# Reading a minibinder interface on a ricin domain

A tryptophan, followed in the chain by a proline and a cysteine, is the most distinctive residue of this site on a RICIN domain-containing protein from Streptomyces. Facing it is an 85-residue helical minibinder. All structures and binding outcomes here are computed, not measured.

Target: MSDTSDADTKTSSDKVVADSKDGTVAGRTLTGLQSGKCLSGGSAGALLTIRTCDGAADQRWDFRPDGTARSLGLCMDLVGASKDNGTAIRVAACTGAAAQQFHLNATEDLVAQYAAKCVDVYDRRSADGTRAVLWPCTGAANQTWTRQ

Starting binder: QREEELRRMEEDLRLAFLMMQNLLEDLENADPEEAARAIRRKLRKFRRLMRRAGKVSAELARQARRIYRRILRRVREFERRRRRR

Predicted structure:
């Protein structure tokens, strides 16, 4: 009886979703060179970790023209807008703040422009759940990220 | 386009010496074989960046070569210091 109205409404919504950065599922994985694991976010406020790559949406990162790196529509973000070594990195609502500016450069460093530092897998560990933190850029394997 | 590529290349070159300095500080007490492998990989990455810079402009190519010479000098000083302890 009421099945017909759903089809018309979805056409416009599908068009808006299809215009997201990388098609239907925005973004690609960032695999750490040392660990072989995927940089992983989560829901708002989740701290970034590495985890075995499993295809989950919270392991897909869309680098936007505005300089943000987004997962599930949330922005990679320096906690507290801190520039200190060891600063936690999270996903948060996108605000336009400088602390949400991240780019993957030509040498596979994931650079936080605001701090002039890089996303680093803590203590060179490879275990699932190991945190990603802000650290001086070195180009070491625990700071090297391959987009896949 | 070209202006954006030039700007990004200049930023990458400006940071490259600092990045080698940071790497060498991290490697101060590292196993010699591990340190050598990390340095070689970073140098290979820099040489790739140098080639790209040369395709953009002769000025960037010269800047990249000057930075590379400074990097190599720092690597040699680092290696010499570690031998002397």
């Amino acid at each position: 009886m009421s099945d017909t109205s759903d089809a018309d409404t979805k056409t416009s919504s599908d068009k808006v979703v299809a215009d997201s950065k990388d098609g239907t599922v925005a973004g690609r994985t960032l695999t750490g060179l040392q660990s072989g694991k995927c940089l992983s976010g989560g829901s708002a406020g989740a701290l970034l970790t590495i985890r075995t790559c499993d295809g989950a949406a919270d392991q897909r990162w869309d680098f936007r023209p505005d300089g943000t790196a987004r997962s599930l529509g949330l922005c990679m973000d320096l906690v507290g807008a801190s520039k200190d070594n060891g600063t936690a990195i999270r996903v948060a609502a996108c605000t336009g703040a400088a602390a949400q500016q991240f780019h993957l450069n030509a040498t596979e460093d994931l650079v936080a422009q605001y701090a002039a530092k890089c996303v680093d897998v803590y203590d060179r560990r490879s275990a699932d759940g190991t945190r990603a933190v802000l650290w001086p850029c070195t180009g070491a394997a625990n700071q090297t990220w391959t987009r896949q | 386009q070209r202006e954006e590529e030039l700007r990004r290349m200049e930023e990458d070159l400006r940071l490259a010496f600092l990045m080698m300095q940071n790497l060498l500080e991290d490697l101060e007490n590292a196993d010699p074989e591990e340190a050598a492998r990390a340095i070689r990989r970073k140098l290979r990455k820099f040489r790739r960046l140098m080639r790209r810079a040369g395709k953009v402009s002769a000025e960037l190519a010269r800047q990249a070569r000057r930075i590379y010479r400074r990097i190599l000098r720092r690597v040699r000083e680092f290696e010499r210091r570690r031998r002397r302890r």

Substitutions are always in the binder, with positions 8 to 26 on helix 1 and 34 to 52 on helix 2. Residues numbered above 100 belong to the target. Each variant is built on, and compared with, the running best.

## The tryptophan patch and the Thr107 loop

Binder Met9 has no steady contact, Asp26 grazes target Trp135 and Thr138, and Arg41 rests on target Leu33 and Ala141. How does Met9→Leu/Asp26→Trp/Arg41→Ala affect predicted affinity?

Prediction: Affinity increases greatly, and this becomes the running best. Trp26 packs on Trp135 and Pro136, Ala41 skims Thr138, and Leu9 makes no steady contact. The pose shifts, bringing helix 1 against His103, Gln113 and Ala116. An aromatic ring plausibly suits the tryptophan and proline better than a carboxylate, though no substitution is isolated.

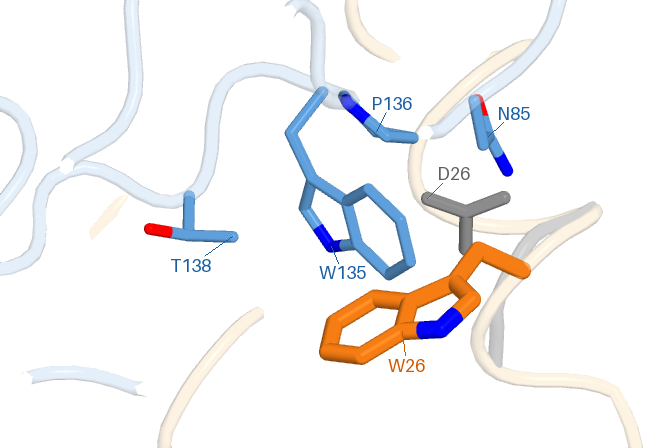
Asp26→Trp near target Trp135, Pro136 and Thr138, with the old binder laid onto the new pose, the old side chain gray, the new one orange and target residues blue. Throughout, dashed lines are the polar contacts of just the one model drawn; some don't hold up in repeat predictions, and the text doesn't count them.

Trp26 lies on Trp135 and Pro136, and Arg52 grazes Ala106. Lys45 forms a salt bridge with Asp109, hydrogen-bonds to Thr144 and the Thr107 backbone, and packs on Thr107 and Gly139. Would Trp26→Tyr/Lys45→Ile/Arg52→Met give a stronger or weaker modelled binder?

Prediction: Much weaker. Tyr26 keeps the same partners and Met52 meets Ala106, but Ile45 only packs on Thr107, and Arg48 loses its salt bridge to Glu108. Losing lysine's polar network is the likeliest cost.

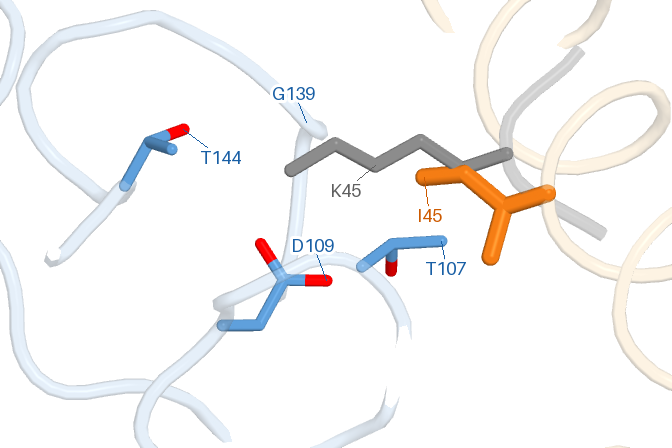
Lys45→Ile beside target Thr107, Asp109, Gly139 and Thr144.

Met19 packs on Ala116 and Cys137, Lys45 holds its network, Arg48 pairs with Glu108, and Arg52 grazes Ala106. Is the computed effect of Met19→Phe/Lys45→Ser/Arg48→His/Arg52→Trp positive, negative or null?

Prediction: Strongly negative. No reliable pose emerges, so contacts cannot assign blame, although serine is uncharged and probably too short to replace lysine.

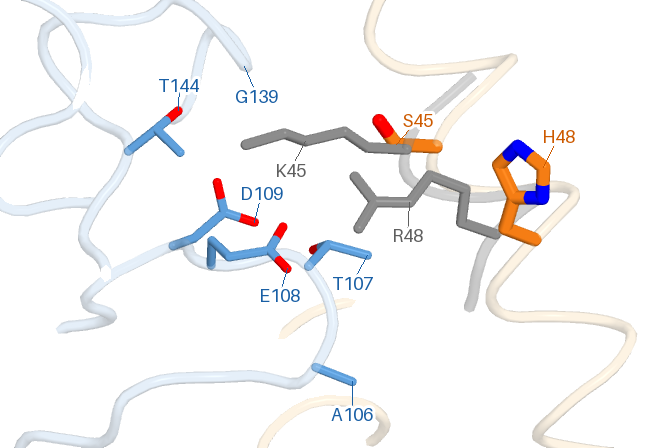
Lys45→Ser/Arg48→His laid onto the earlier pose, near target Thr107, Glu108, Asp109 and Thr144.

## Around Ala116, His103 and Gln113

Asn22 hydrogen-bonds to the backbone of target Ala115 and Ala116, while Lys42 packs on Cys137. What does Asn22→Ser/Lys42→Ala do to predicted affinity?

Prediction: No discernible effect, so the running best stands. Ser22 keeps the Ala116 bond and asparagine's packing on Lys117, while Ala42 just brushes Thr138. A smaller polar group apparently suffices at 22.

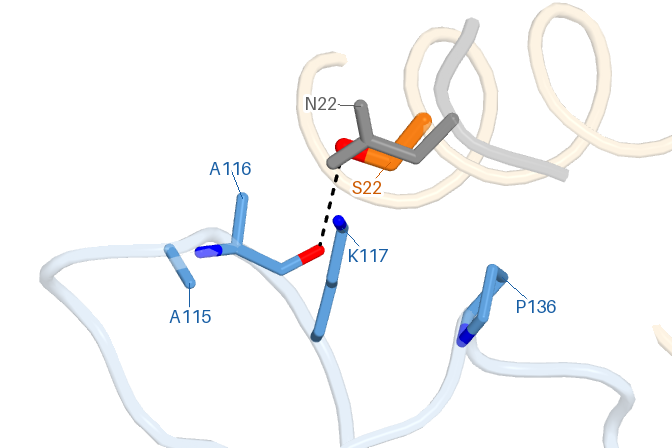
Asn22→Ser beside target Ala115, Ala116 and Lys117.

Glu11 packs on target His103, and Lys42 on Cys137. Would you expect a stronger or weaker binder from Glu11→Leu/Lys42→Ala?

Prediction: Stronger, and both substitutions enter the running best. Leu11 spans His103 and Gln113. As in the previous variant, Ala42 brushes Thr138 and Met19 gains Val111, so leucine's broader packing is the likelier source of the gain.

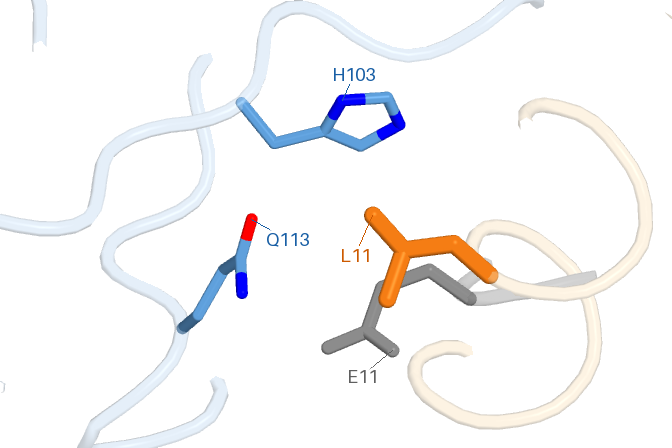
Glu11→Leu beside target His103 and Gln113.

Leu11 now covers His103 and Gln113, and Arg48 lies on Thr107 and pairs with Glu108. Is the modelled effect of Leu11→Lys/Arg48→Lys positive, negative or null?

Prediction: Null, and neither is kept. Lys11 packs on His103 and hydrogen-bonds to Gln113, suggesting that reaching both matters more than being nonpolar. Lys48 gives up the salt bridge without evident cost.

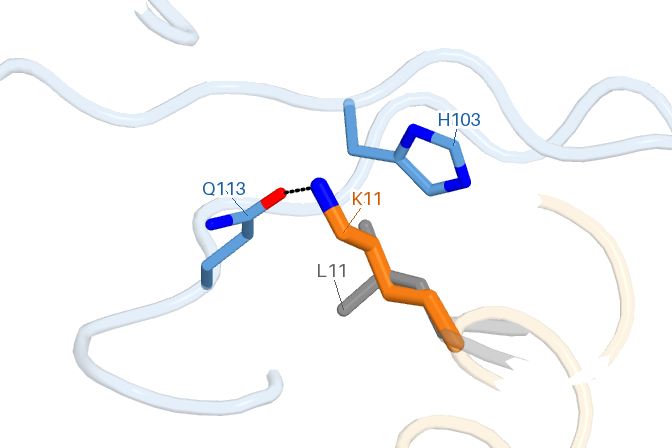
Leu11→Lys beside target His103 and Gln113.

Leu18 packs on target Ala116, and Ala42 brushes Thr138. How does predicted affinity respond to Leu18→Phe/Ala42→Phe?

Prediction: No discernible change, and neither is kept. Phe18 only grazes Ala116, and Phe42 skims Cys137 and Thr138, so the rings seem to find little to cover.

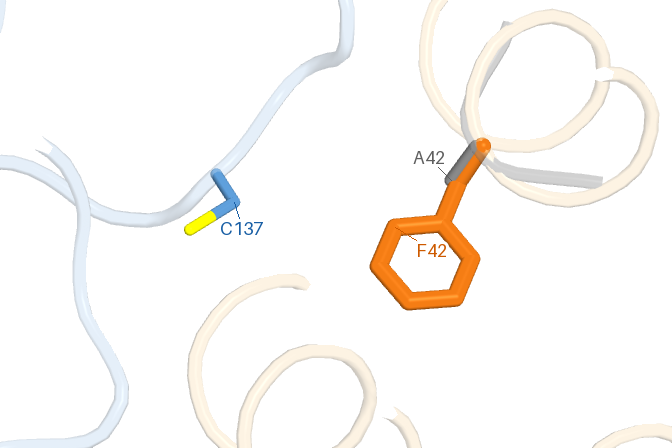
Ala42→Phe near target Cys137.

Asp12 hydrogen-bonds to His103 and the Ala106 backbone and packs on Asn105, while Leu15 rests on Gln113. With Asp12→Leu/Leu15→Trp, is the modelled binder stronger or weaker?

Prediction: Much weaker. Leu12 merely packs on Ala106, and Trp15 lies on Val111, Ala116 and Cys137. The pose shifts, pulling Leu11 and Leu18 off their partners. Lost hydrogen bonds and added bulk may both contribute.

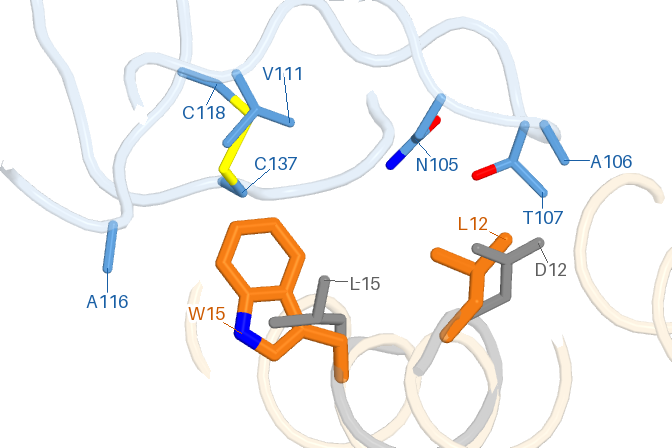
Asp12→Leu/Leu15→Trp near target Asn105, Ala106, Val111, Ala116 and Cys137, with the old binder laid onto the new pose.

Leu15 packs on Gln113, Leu23 packs on Pro136 and Thr138, and Leu49 grazes Ala106 and Thr107. Is the computed effect of Leu15→Lys/Leu23→Asn/Leu49→Trp positive, negative or null?

Prediction: Strongly negative, with no dependable pose. Putting polar groups where leucines packed may be costly, but there are no contacts to confirm it.

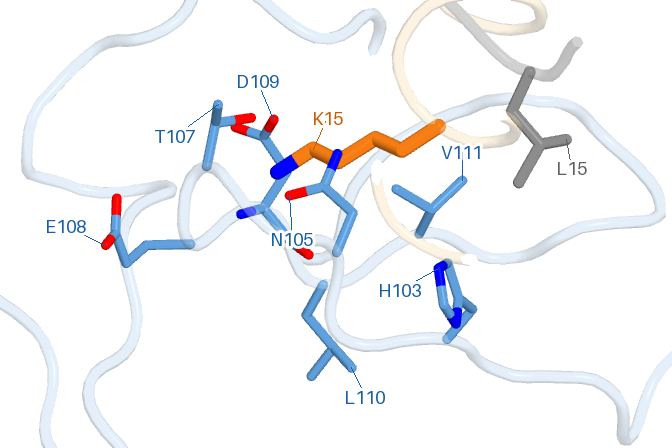
Leu15→Lys laid onto the earlier pose, near target His103, Asn105, Asp109 and Val111.

## Along the stretch from His103 to Asp109

Arg8 grazes His103, Leu18 packs on Ala116, Lys45 pairs with Asp109, and Leu49 skims Ala106 and Thr107. What happens to predicted affinity with Arg8→Tyr/Leu18→Phe/Lys45→Glu/Leu49→Ile?

Prediction: Affinity decreases sharply, and the complex cannot be placed with confidence. Phe18 was tolerated earlier. Glu45 is the main suspect, since it would face Asp109 with a like charge.

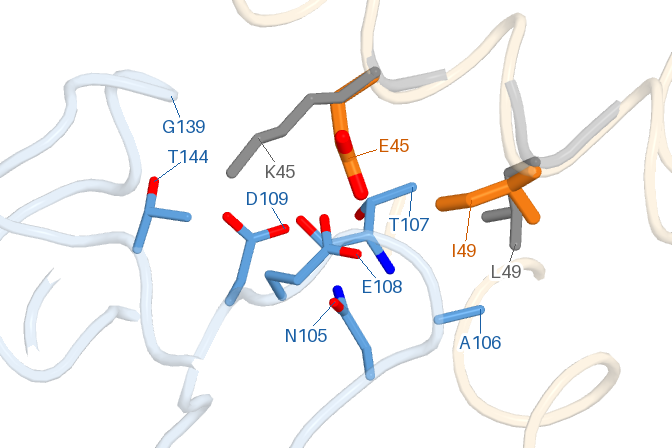
Lys45→Glu/Leu49→Ile laid onto the earlier pose, near target Ala106, Thr107, Asp109 and Thr144.

Leu9 grazes Ala106, Asp12 bonds to His103 and the Ala106 backbone, and Leu18 packs on Ala116. Would Leu9→Phe/Asp12→Trp/Leu18→Tyr make a stronger or weaker modelled binder?

Prediction: Weaker. Phe9 packs on Ala106, while Tyr18 hardly reaches Ala116. Trp12 still bonds to His103 and covers Asn105 and Ala106, but loses the backbone bond, which the extra packing may not repay.

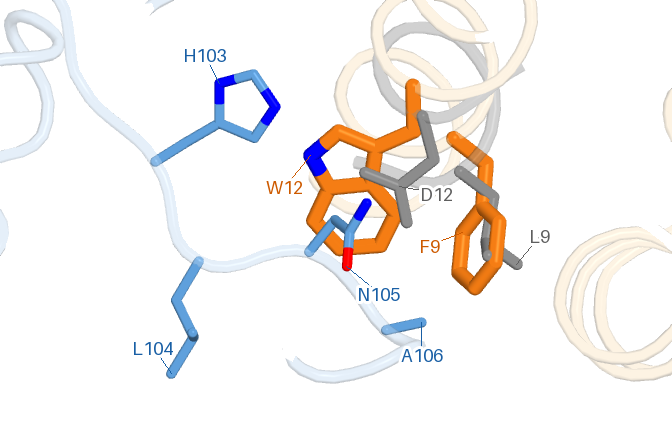
Leu9→Phe/Asp12→Trp beside target His103, Asn105 and Ala106.

Glu34 has no steady partner, and Arg52 grazes target Ala106. Is the predicted effect of Glu34→Arg/Arg52→Phe positive, negative or null?

Prediction: Null, and neither is kept. Arg34 stays out of contact, Phe52 packs on Ala106, and Arg48 loses Glu108. These peripheral contacts seem to matter little, or to cancel.

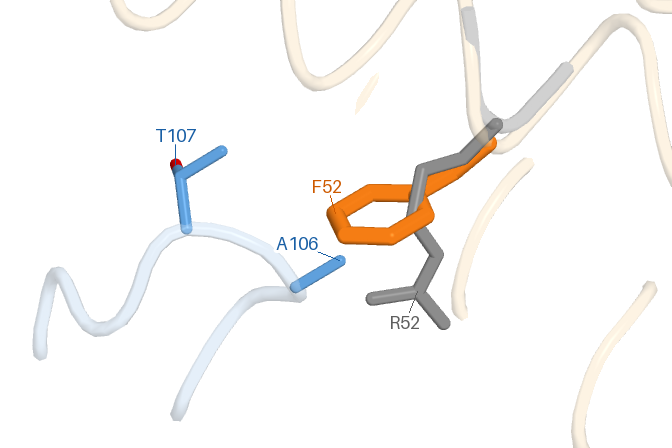
Arg52→Phe beside target Ala106 and Thr107.

## Across the face of helix 1

Met19 packs on Val111, Ala116 and Cys137, and Trp26 on Trp135 and Pro136. Leu9 grazes Ala106, and Ala38 grazes Thr138. How does Leu9→Ile/Met19→Arg/Trp26→Tyr/Ala38→Leu affect computed affinity?

Prediction: Affinity decreases greatly. Arg19 forms a salt bridge with Asp109, but the pose shifts, leaving Ile9, Tyr26 and Leu38 without steady contacts. Arginine may abandon methionine's nonpolar patch to reach the acid, dragging the helix along.

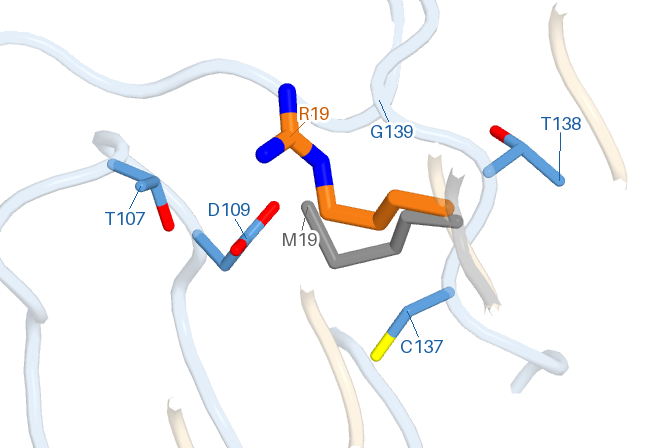
Met19→Arg near target Thr107, Asp109, Cys137 and Thr138, with the old binder laid onto the new pose.

Leu11 covers His103 and Gln113, and Leu15 also rests on Gln113. Would you expect Leu11→Asn/Leu15→His to strengthen or weaken binding?

Prediction: Weaker. His15 keeps Gln113, but Asn11 only skims His103, and Asp12 loses its bond to that histidine. Asparagine may be too short to span what leucine and lysine could.

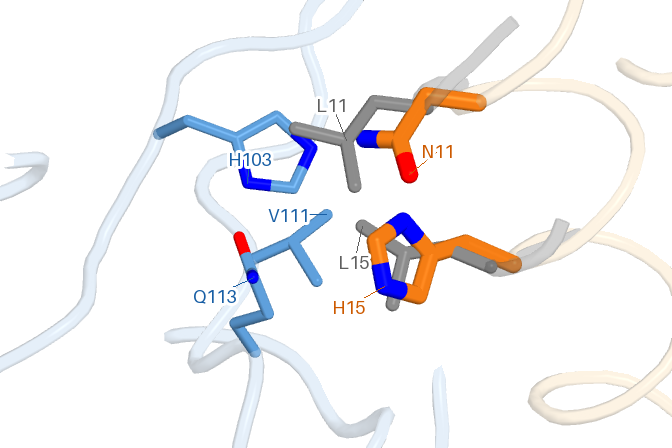
Leu11→Asn/Leu15→His near target His103, Val111 and Gln113.

## The rim and the Thr138 loop

Leu18 packs on Ala116, while Arg48 lies on Thr107 and pairs with Glu108. Is the modelled effect of Leu18→Phe/Arg48→Phe positive, negative or null?

Prediction: Null, and neither is kept. Phe18 grazes Ala116, Phe48 packs on Ala106 and Thr107, and Lys45 loses its Thr144 bond. The Glu108 salt bridge again looks dispensable.

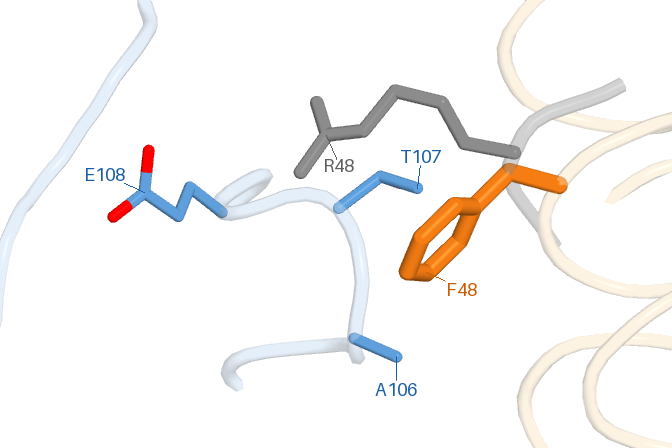
Arg48→Phe beside target Ala106, Thr107 and Glu108.

Arg8 grazes His103 and Arg52 grazes Ala106, while Glu25 and Met50 have no steady partners. What does Arg8→Ser/Glu25→Asp/Met50→Gln/Arg52→Ile do to predicted affinity?

Prediction: No discernible effect, so the running best stands. Ser8 still skims His103, Ile52 packs on Ala106, and the others stay clear of the target. Little seems to rest on these side chains.

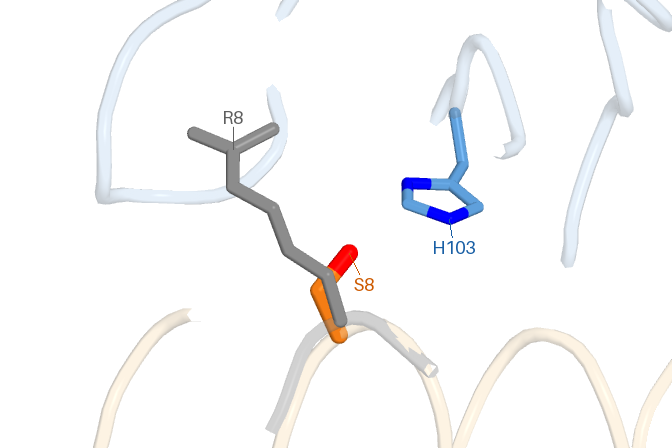
Arg8→Ser near target His103.

Leu18 packs on Ala116 and Ala41 on Gly139, while Ala38 grazes Thr138 and Arg52 grazes Ala106. Would Leu18→Pro/Ala38→Ser/Ala41→Gly/Arg52→Ile give a stronger or weaker modelled binder?

Prediction: Stronger, and all four enter the running best. Pro18 keeps Ala116, Ile52 meets Ala106, Ser38 packs on Thr138, and Gly41 skims Thr138 and Gly139. Binder Ala42 gains a backbone-to-backbone hydrogen bond with Thr138. Small residues may let helix 2 settle closer, although proline and glycine usually destabilize helices and no substitution is isolated.

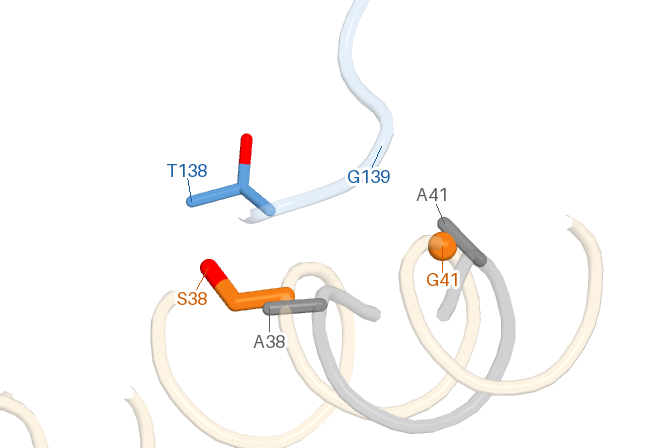
Ala38→Ser/Ala41→Gly beside target Thr138 and Gly139.

Glu34 has no steady contact, and Lys45 links Thr107, Asp109 and Thr144. Is the computed effect of Glu34→Lys/Lys45→Phe positive, negative or null?

Prediction: Negative. Lys34 makes no steady contact, while Phe45 packs on Asn105 and Thr107 without any of lysine's polar bonds. Asp12 also loses Asn105 and Ala106, and Met19 loses Val111. Position 45 is very likely responsible.

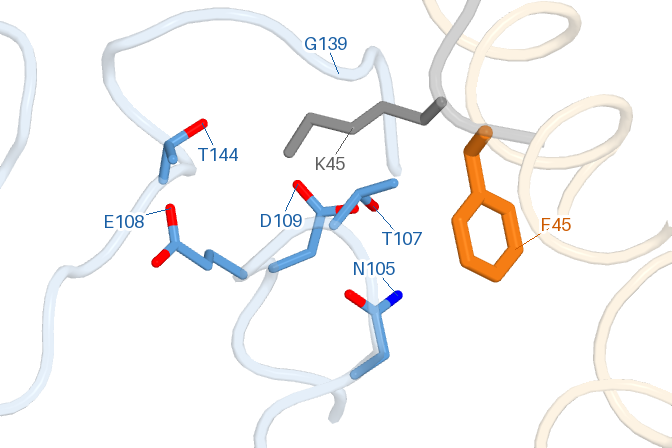
Lys45→Phe near target Asn105, Thr107, Asp109 and Thr144.

## What this target wants

The overall best carries Met9→Leu/Glu11→Leu/Leu18→Pro/Asp26→Trp/Ala38→Ser/Arg41→Gly/Lys42→Ala/Arg52→Ile. It is predicted to bind far better than the start, with a confidently modelled interface.

Final binder: QREEELRRLELDLRLAFPMMQNLLEWLENADPEEAARSIRGALRKFRRLMRIAGKVSAELARQARRIYRRILRRVREFERRRRRR

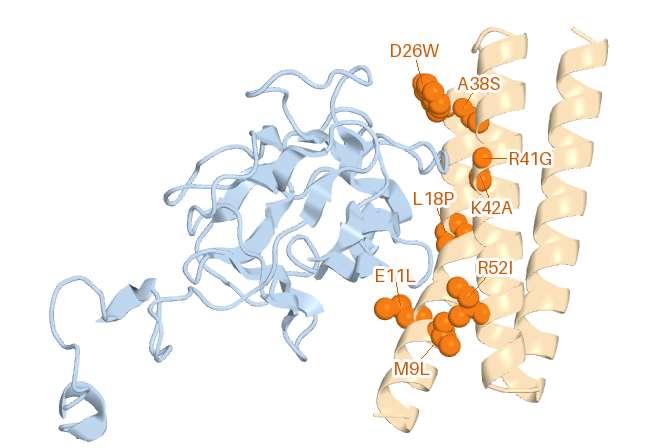
The final complex, with the target pale blue, the binder pale orange and side chains that differ from the start as orange spheres.

On helix 2, the predictions favor lysine at 45, pairing with target Asp109 and bonding to the Thr107 backbone. Every variant replacing it fares worse. They also favor small residues at 38 and 41 against the Thr138 loop, while 48 and 52 tolerate varied side chains.

On helix 1, they favor tryptophan at 26 over Trp135 and Pro136, methionine at 19 on Val111, Ala116 and Cys137, and leucines at 15 and 23 for packing. Position 11 should reach both His103 and Gln113, aspartate suits 12 for bonds to His103 and the Ala106 backbone, and a small polar residue at 22 can bond to the Ala116 backbone.

Because substitutions came in groups, these preferences are inferences. The predictions argue against removing or reversing the charge at 45, placing bulky or charged residues at 15 or 19, and trading the hydrogen bonds at 12 for nonpolar surface.